# Side-chain swaps in a minibinder for a DUF1820 family protein

The target, a DUF1820 family protein from Gammaproteobacteria: MVKQKIYKIKFFQVGEVYEIYAKNIYQSDFYAFLEIDGYIFDTKNNLVVDTSEEKLKAEFLNVQKTLLPINSIVRIDVVNEIGKSKISKADSKNLAQFPINIVPDKTK

The starting design, a 73-residue minibinder: SLFLLYAFTQFLSLIISGKKNKEEYFKEFEKVIKEYSKNPKYVEIAKKIVKAKSYKELLKLTKEFPEEFFKEN

This is the structural model for those sequences.
């Protein structure tokens, strides 16, 4: 089996931290963006439904690629195997580094 | 300023994603622009970005934001 490069991308978006796995990263024509595609989700040995990964699968289901702002990226790792993708609330200390959060008002 | 660049790229990312609440994204970004500049051209460029109909038009408009604006503020 040909070994595929796998990228683990950790980034902030709208007060949340994303950890996703993808095959491809390349420079965008948009200044200060990367382009990401080839999303990978772990379906192996899922004895317990992980709601975080299921939400991410749904979010990316019809996404051909993502244009991700470079300054939202915490780190990118080249990994030997995929893990579980997850989404979580950002730490308050990390939020202080990004004091503006552009989020539309939601009706309560 | 990395903060201003972050705000711009978050705004642009949300517009690119095709969300329907583009005016709300604009209003939040407008507040940020006004904290860093009195020049009305940056707000006007942001308005055009909200109304852009194509990827090519968005790309052209984002290039009208000079890199020096983000570095100097």
């Amino acid at each position: 089996m040909v070994k595929q490069k796998i990228y683990k991308i950790k980034f902030f978006q709208v007060g949340e931290v994303y950890e996703i796995y993808a095959k491809n990263i390349y420079q965008s024509d948009f200044y200060a963006f990367l382009e990401i595609d080839g999303y990978i989700f772990d379906t192996k040995n899922n004895l317990v439904v992980d709601t975080s990964e299921e939400k991410l699968k749904a979010e990316f289901l019809n996404v051909q690629k993502t244009l991700l702002p470079i300054n939202s990226i915490v780190r990118i790792d080249v990994v030997n195997e995929i893990g579980k993708s997850k989404i979580s609330k950002a730490d308050s200390k990390n939020l202080a580094q990004f004091p503006i959060n552009i989020v539309p008002d939601k009706t309560k | 300023s990395l903060f201003l660049l972050y705000a711009f790229t978050q705004f642009l990312s949300l517009i690119i994603s095709g969300k329907k609440n583009k005016e709300e994204y604009f209003k939040e970004f407008e507040k940020v622009i006004k904290e860093y500049s009195k020049n009305p051209k940056y707000v006007e460029i942001a308005k055009k970005i909200v109304k852009a109909k194509s990827y090519k038009e968005l790309l052209k408009l984002t290039k009208e934001f000079p890199e020096e604006f983000f570095k100097e503020n």

The site on the target took in strand residues such as F33, L67 and P69, helical residues E59 and N71, and loops that included S28 to A32 and F98 to I102. Every structure and binding change described here came from computation, and none was observed in an experiment.

Each variant was compared with the parent sequence, meaning the best design up to that point. Swaps always refer to the binder.

## I16→W/E24→T

I16→W/E24→T was a poorer predicted binder than the starting design. It put a bulky ring on the first helix and removed a negative charge from the second. Neither design could be placed reliably on the target, so contacts offered no explanation.

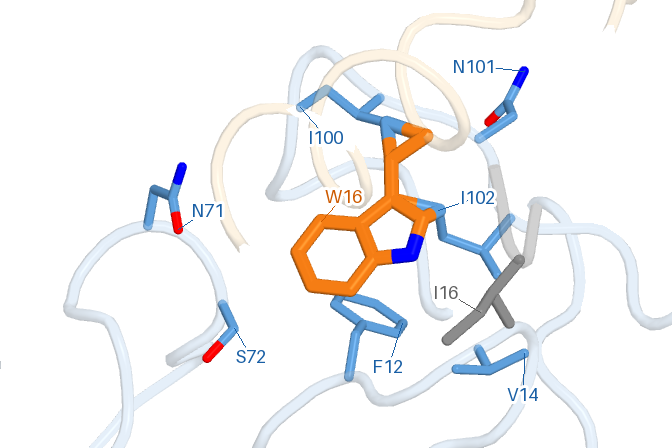
I16→W near target V14, N71 and I102, with the old binder laid onto the new pose, the old side chain gray, the new one orange and target residues blue. In every panel, a dashed line is a polar contact in that particular model; a bond that most other predictions lack is treated as absent in the text.

## L5→Y/Y25→I

With L5→Y/Y25→I, predicted binding stayed about level. The first helix gained an aromatic ring and the second lost one, but the binder's position remained uncertain, and the starting design stayed the parent sequence.

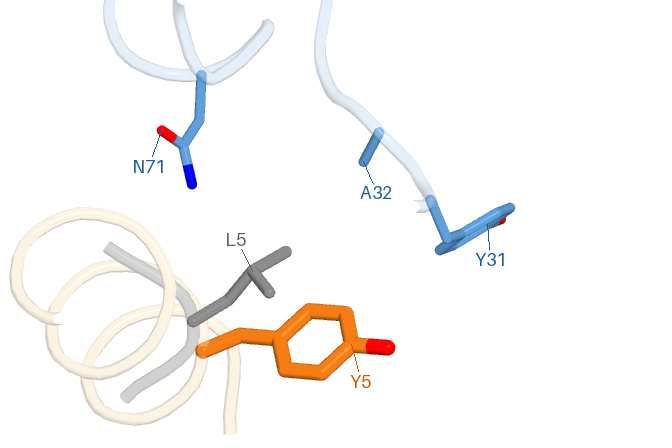
L5→Y with target Y31, A32 and N71.

## L14→F/L58→S

L14→F/L58→S made a poorer predicted binder. It enlarged a hydrophobic side chain on the first helix and put a small polar one on the fourth. Again, there was no dependable binding geometry to interpret.

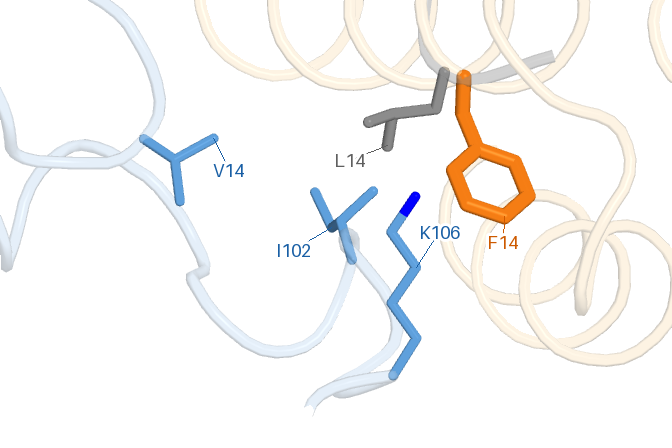
L14→F with target V14, I102 and K106.

## F29→Y/T62→Q

F29→Y/T62→Q was a better predicted binder and became the parent sequence. For the first time, the binder settled into a credible position. Its Q62, on the fourth helix, hydrogen-bonded to the backbone of target D29 and Y31 and rested against target F30. Its Y29, on the second helix, only grazed target I102.

Glutamine reaches farther than threonine, and its amide suits the exposed backbone of a loop. That made Q62 a plausible contributor, although the two swaps were not separated.

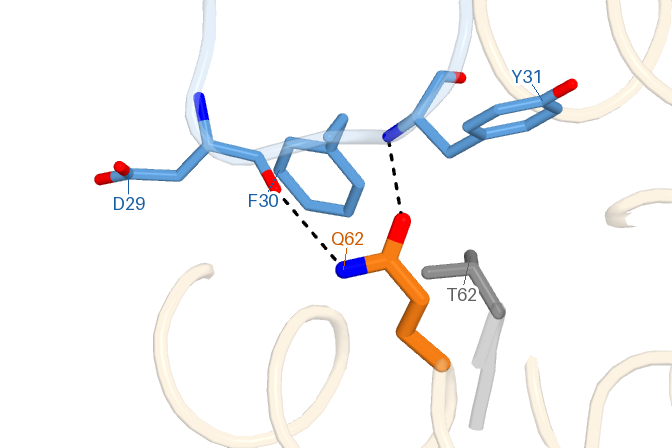
T62→Q with target D29, F30 and Y31.

## Q10→S/K19→H

A much poorer predicted binder came from Q10→S/K19→H. Binder Q10, on the first helix, had lain against target I102 and hydrogen-bonded to its backbone, while binder K19, in a loop, had brushed target Q13 and E59. The variant had no reliable placement. Serine may have been too short to reach the backbone, but the histidine could also have contributed.

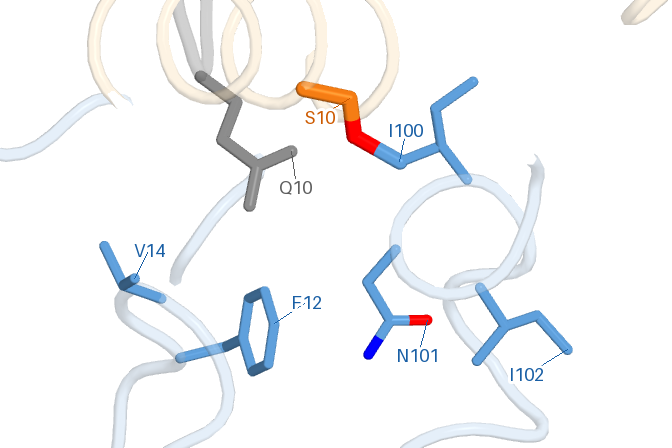
Q10→S with target I100, N101 and I102.

## K19→R/Y29→R

K19→R/Y29→R gave a poorer predicted binder. Both original side chains had made only light contact, binder K19 with target Q13 and E59, and binder Y29 with target I102. Even so, the binder's position became uncertain. A charged arginine may have been ill suited to the neighborhood of that isoleucine, though such faint contacts explained little.

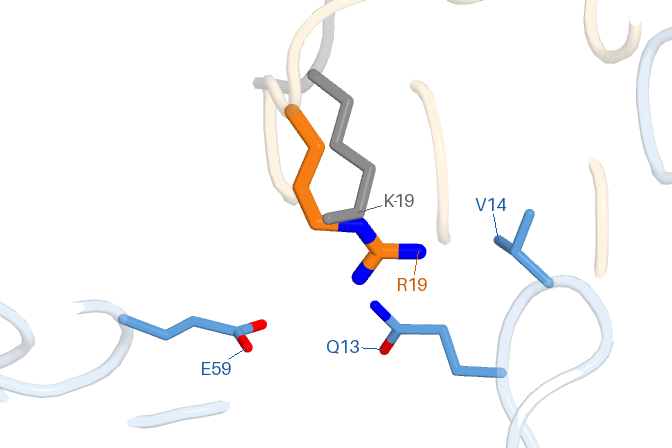
K19→R with target Q13, V14 and E59, the variant laid onto the earlier design's pose.

## T9→N

T9→N alone produced a much better predicted binder, and it was carried forward. Binder T9, on the first helix, had hydrogen-bonded to target N71. Asparagine instead bonded to the backbone of target Y31 and nestled against target F33.

The surrounding interface shifted too. Binder L5 met target Y31, binder A7 met target P99, and binder Q10 bonded to the backbone of target I100. Meanwhile, binder E28 left target P104, and binder Q62 gave up its bond to target D29. The new amide apparently gave the helix a better anchor on the loop that Q62 already held.

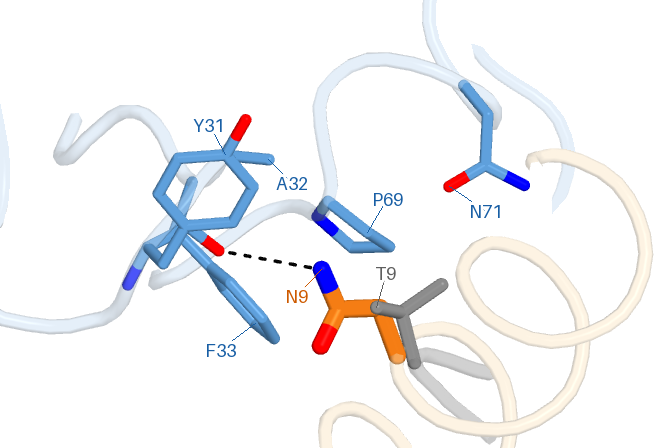
T9→N with target Y31, F33, P69 and N71.

## F11→L/I16→Y

F11→L/I16→Y was a much better predicted binder and took over as the parent sequence. Both swaps lay on the first helix. Binder F11 had only skimmed target I100, and leucine made no lasting contact. Binder I16 had sat against target F30, F33 and L67, whereas tyrosine lay against target K65 and L67, where a broad ring could cover the hydrocarbon parts of both.

Elsewhere, binder N9 reached target P69, binder S13 bonded to the backbone of target L67, and binder Y55 bonded to target D29. Some packing against target P99 and I100 was lost. The contacts pointed toward the tyrosine, but the gain belonged to the pair.

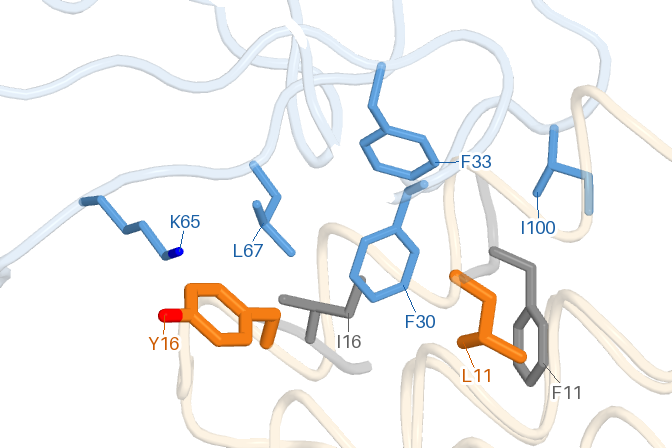
I16→Y and F11→L with target F30, F33, K65, L67 and I100.

## L12→R/E24→M

The L12→R/E24→M variant was a poorer predicted binder. Arginine on the first helix kept the leucine's contacts with target F30 and F33, while binder position 24 traded a glancing contact with target K106 for one with target D105. Binder F3, L5 and Y6 gained packing, but binder Y55 lost its bond to target D29. Placing a charge against two phenylalanines may have been costly, though that swap was not tested alone.

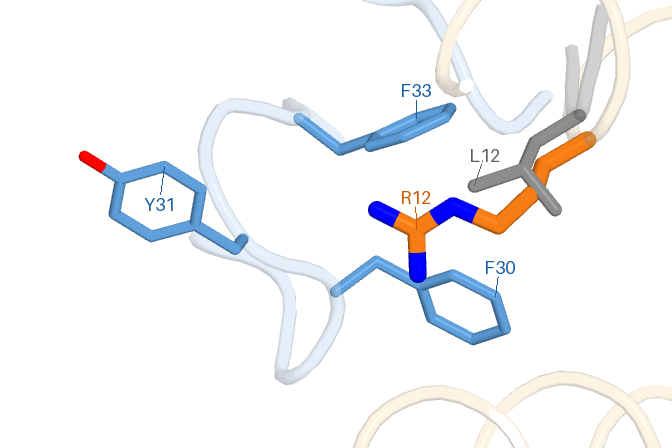
L12→R with target F30, Y31 and F33.

## N9→I/Y16→V

N9→I/Y16→V left a much poorer predicted binder, whose position could no longer be trusted. Isoleucine had no polar group to replace the bond from binder N9 to the backbone of target Y31. Valine offered far less surface than tyrosine to target K65 and L67. Either loss could have mattered.

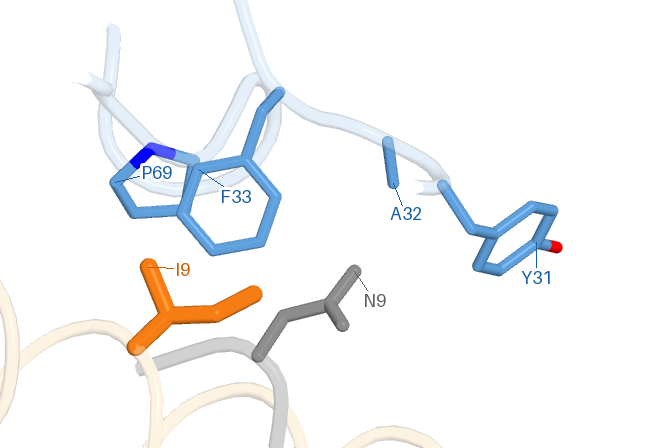
N9→I with target Y31, A32, F33 and P69.

## N9→Y

On its own, N9→Y also made a much poorer predicted binder, with no dependable placement. Asparagine had fitted against target F33 and P69 while bonding to the backbone of target Y31. Tyrosine can form hydrogen bonds too, but its hydroxyl sits beyond a large ring that probably did not fit this space.

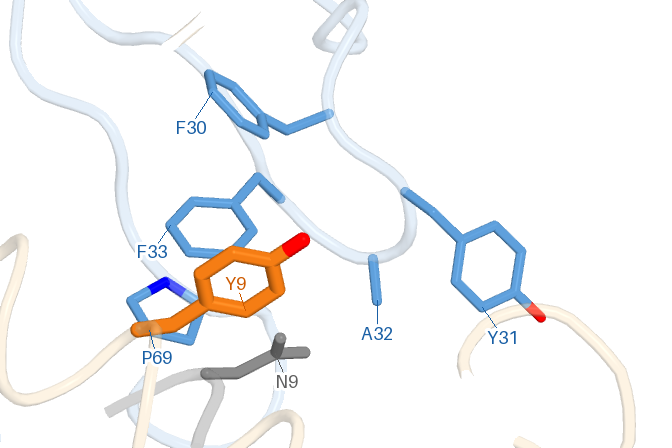
N9→Y with target F30, Y31, F33 and P69.

## Y6→S/F70→W

Y6→S/F70→W was a much poorer predicted binder. Binder Y6, on the first helix, had covered target N71 and P99, whereas serine only grazed N71. At binder position 70, in a loop near the C-terminus, tryptophan kept the contact with target Y31.

However, binder L5 lost its packing on target Y31, binder N9 lost its backbone bond there, and binder Y55 left target L67. Removing one ring, enlarging the other, or both may have unseated the first helix.

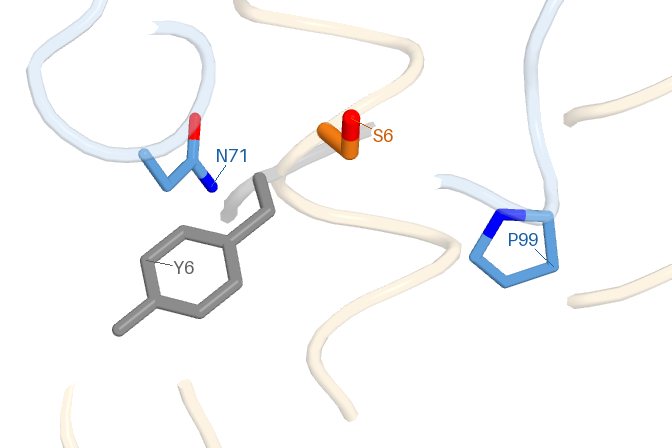
Y6→S with target N71 and P99.

## Q62→V

Q62→V was enough to make a much poorer predicted binder, and its placement became unreliable. Glutamine had lain along target F30 and Y31 and bonded to the Y31 backbone. Valine, short and branched like the original threonine, probably lacked the reach, and its side chain could not form that bond.

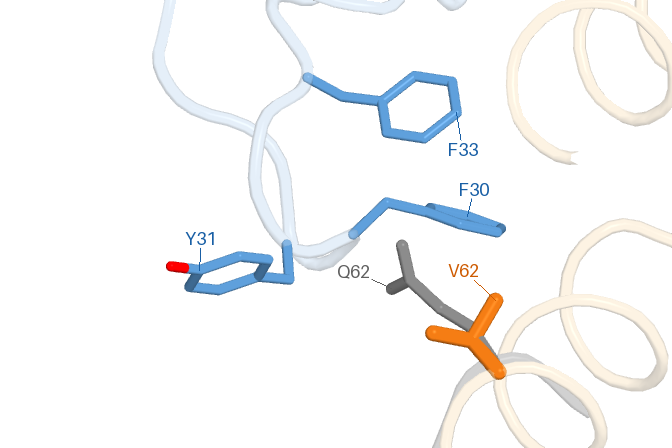
Q62→V with target F30, Y31 and F33, the variant laid onto the earlier design's pose.

## N9→S

N9→S yielded a much poorer predicted binder with no settled position. Serine was polar, but probably too short to bond to the backbone of target Y31 while filling the space by target F33 and P69. Together with the threonine, isoleucine and tyrosine results, this suggested that binder position 9 needed both the size and the amide of asparagine.

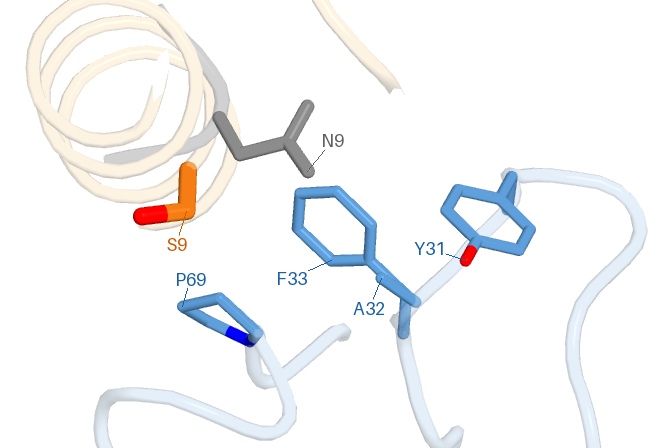
N9→S with target Y31, A32, F33 and P69.

## Q10→I/Q62→M

With Q10→I/Q62→M, the design became a much poorer predicted binder and could not be placed with confidence. The two glutamines had bonded to the backbone of target I100 and Y31, respectively, and neither replacement could do the same. Methionine kept roughly the length of glutamine, hinting that reach alone was insufficient, though the isoleucine swap clouded that reading.

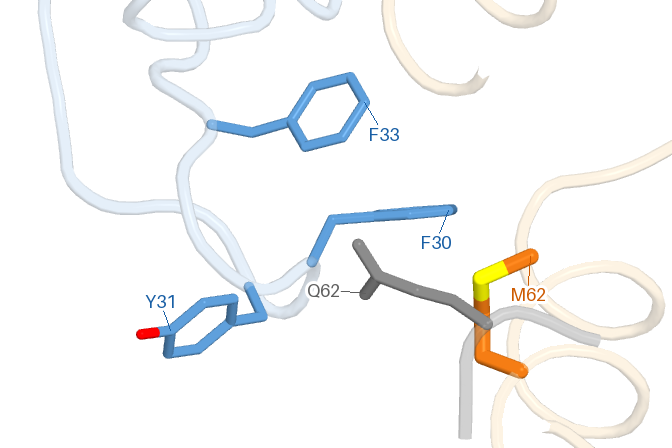
Q62→M with target F30, Y31 and F33, the variant laid onto the earlier design's pose.

## F70→K

A much poorer predicted binder resulted from F70→K. Binder F70 had leaned on target Y31, and with lysine there the whole binding arrangement became uncertain. A flexible, charged side chain was probably a poor substitute for that ring, which may also have steadied the binder's own loop.

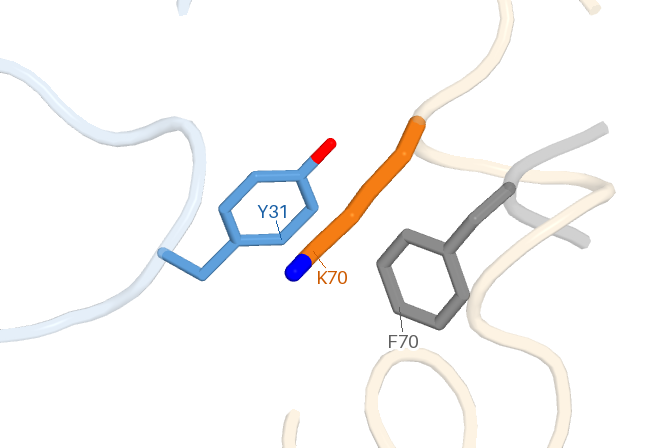
F70→K with target Y31.

## Y25→L

Y25→L was neither a better nor a poorer predicted binder, and the parent sequence was kept. Binder Y25, on the second helix, had touched target V14 and I102, while leucine made no persistent contact. Binder K19 exchanged a hydrogen bond to target Y18 for one to the backbone of target E59, and binder Y55 left target K65. The ring's contacts seemed dispensable.

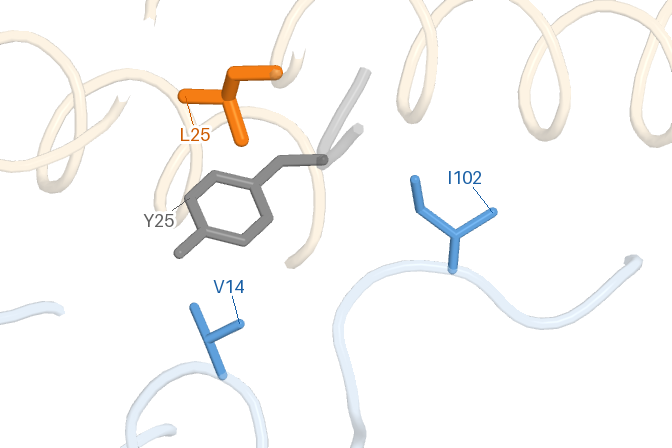
Y25→L with target V14 and I102.

## Y16→Q

Y16→Q was a much poorer predicted binder and had no trustworthy placement. Tyrosine had spread over target K65 and L67, and glutamine offered less nonpolar surface. Since isoleucine had also supported an interface here in an earlier parent sequence, the position appeared to favor substantial hydrophobic packing.

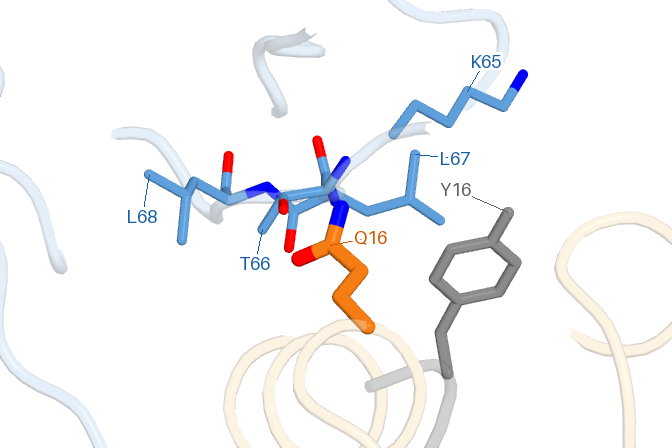
Y16→Q with target K65, T66, L67 and L68, the variant laid onto the earlier design's pose.

## F3→L/L14→I

F3→L/L14→I made a poorer predicted binder. On the first helix, binder L3 kept the phenylalanine's contact with target P99, and binder I14 kept the leucine's contact with target V14 while adding target Q13. These contacts did not account for the decline.

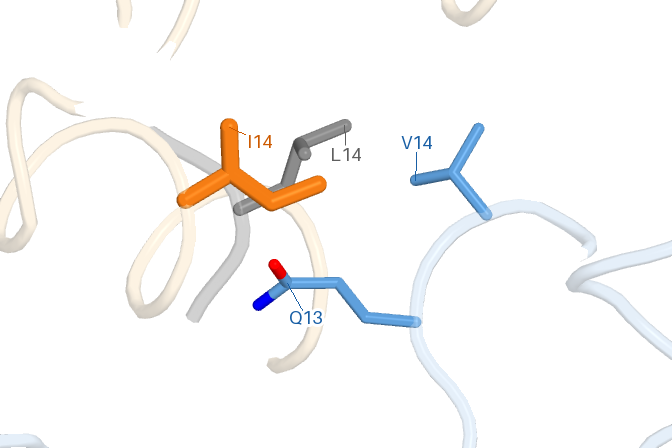
L14→I with target Q13 and V14.

## The resulting design

The best design overall carried T9→N/F11→L/I16→Y/F29→Y/T62→Q. It was a much better predicted binder than the starting design, with a confidently modelled interface.

Its sequence: SLFLLYAFNQLLSLIYSGKKNKEEYFKEYEKVIKEYSKNPKYVEIAKKIVKAKSYKELLKLQKEFPEEFFKEN

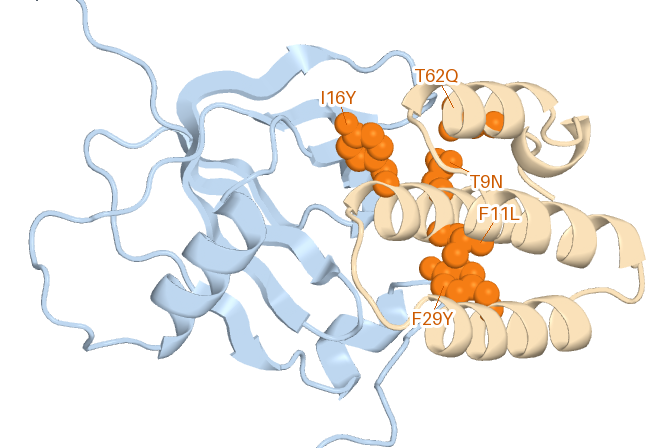
The whole final complex, with the target pale blue, the binder pale orange and side chains that differ from the start as orange spheres.

## What this target wants from a binder

The predictions favored amides that reached the target's backbone, surrounded by hydrophobic packing. The clearest cases were asparagine at binder position 9 and glutamine at 62, both bonded to target Y31. Binder Q10 bonded similarly to target I100, although it was only ever changed alongside another residue.

Around these anchors, the predictions favored aromatic rings at binder position 16, against target K65 and L67, and at 70, against target Y31. Paired swaps gave weaker support for keeping binder Y6 by target N71 and P99, and binder L12 by target F30 and F33. Binder S13, Y55 and L59 also lined the interface but were never varied, while position 25 tolerated the loss of its ring.

The swaps to avoid, by these predictions, were those that shortened an anchoring amide or replaced it with a nonpolar or bulky group, and those that put small, polar or charged side chains where rings covered the central hydrophobic surface.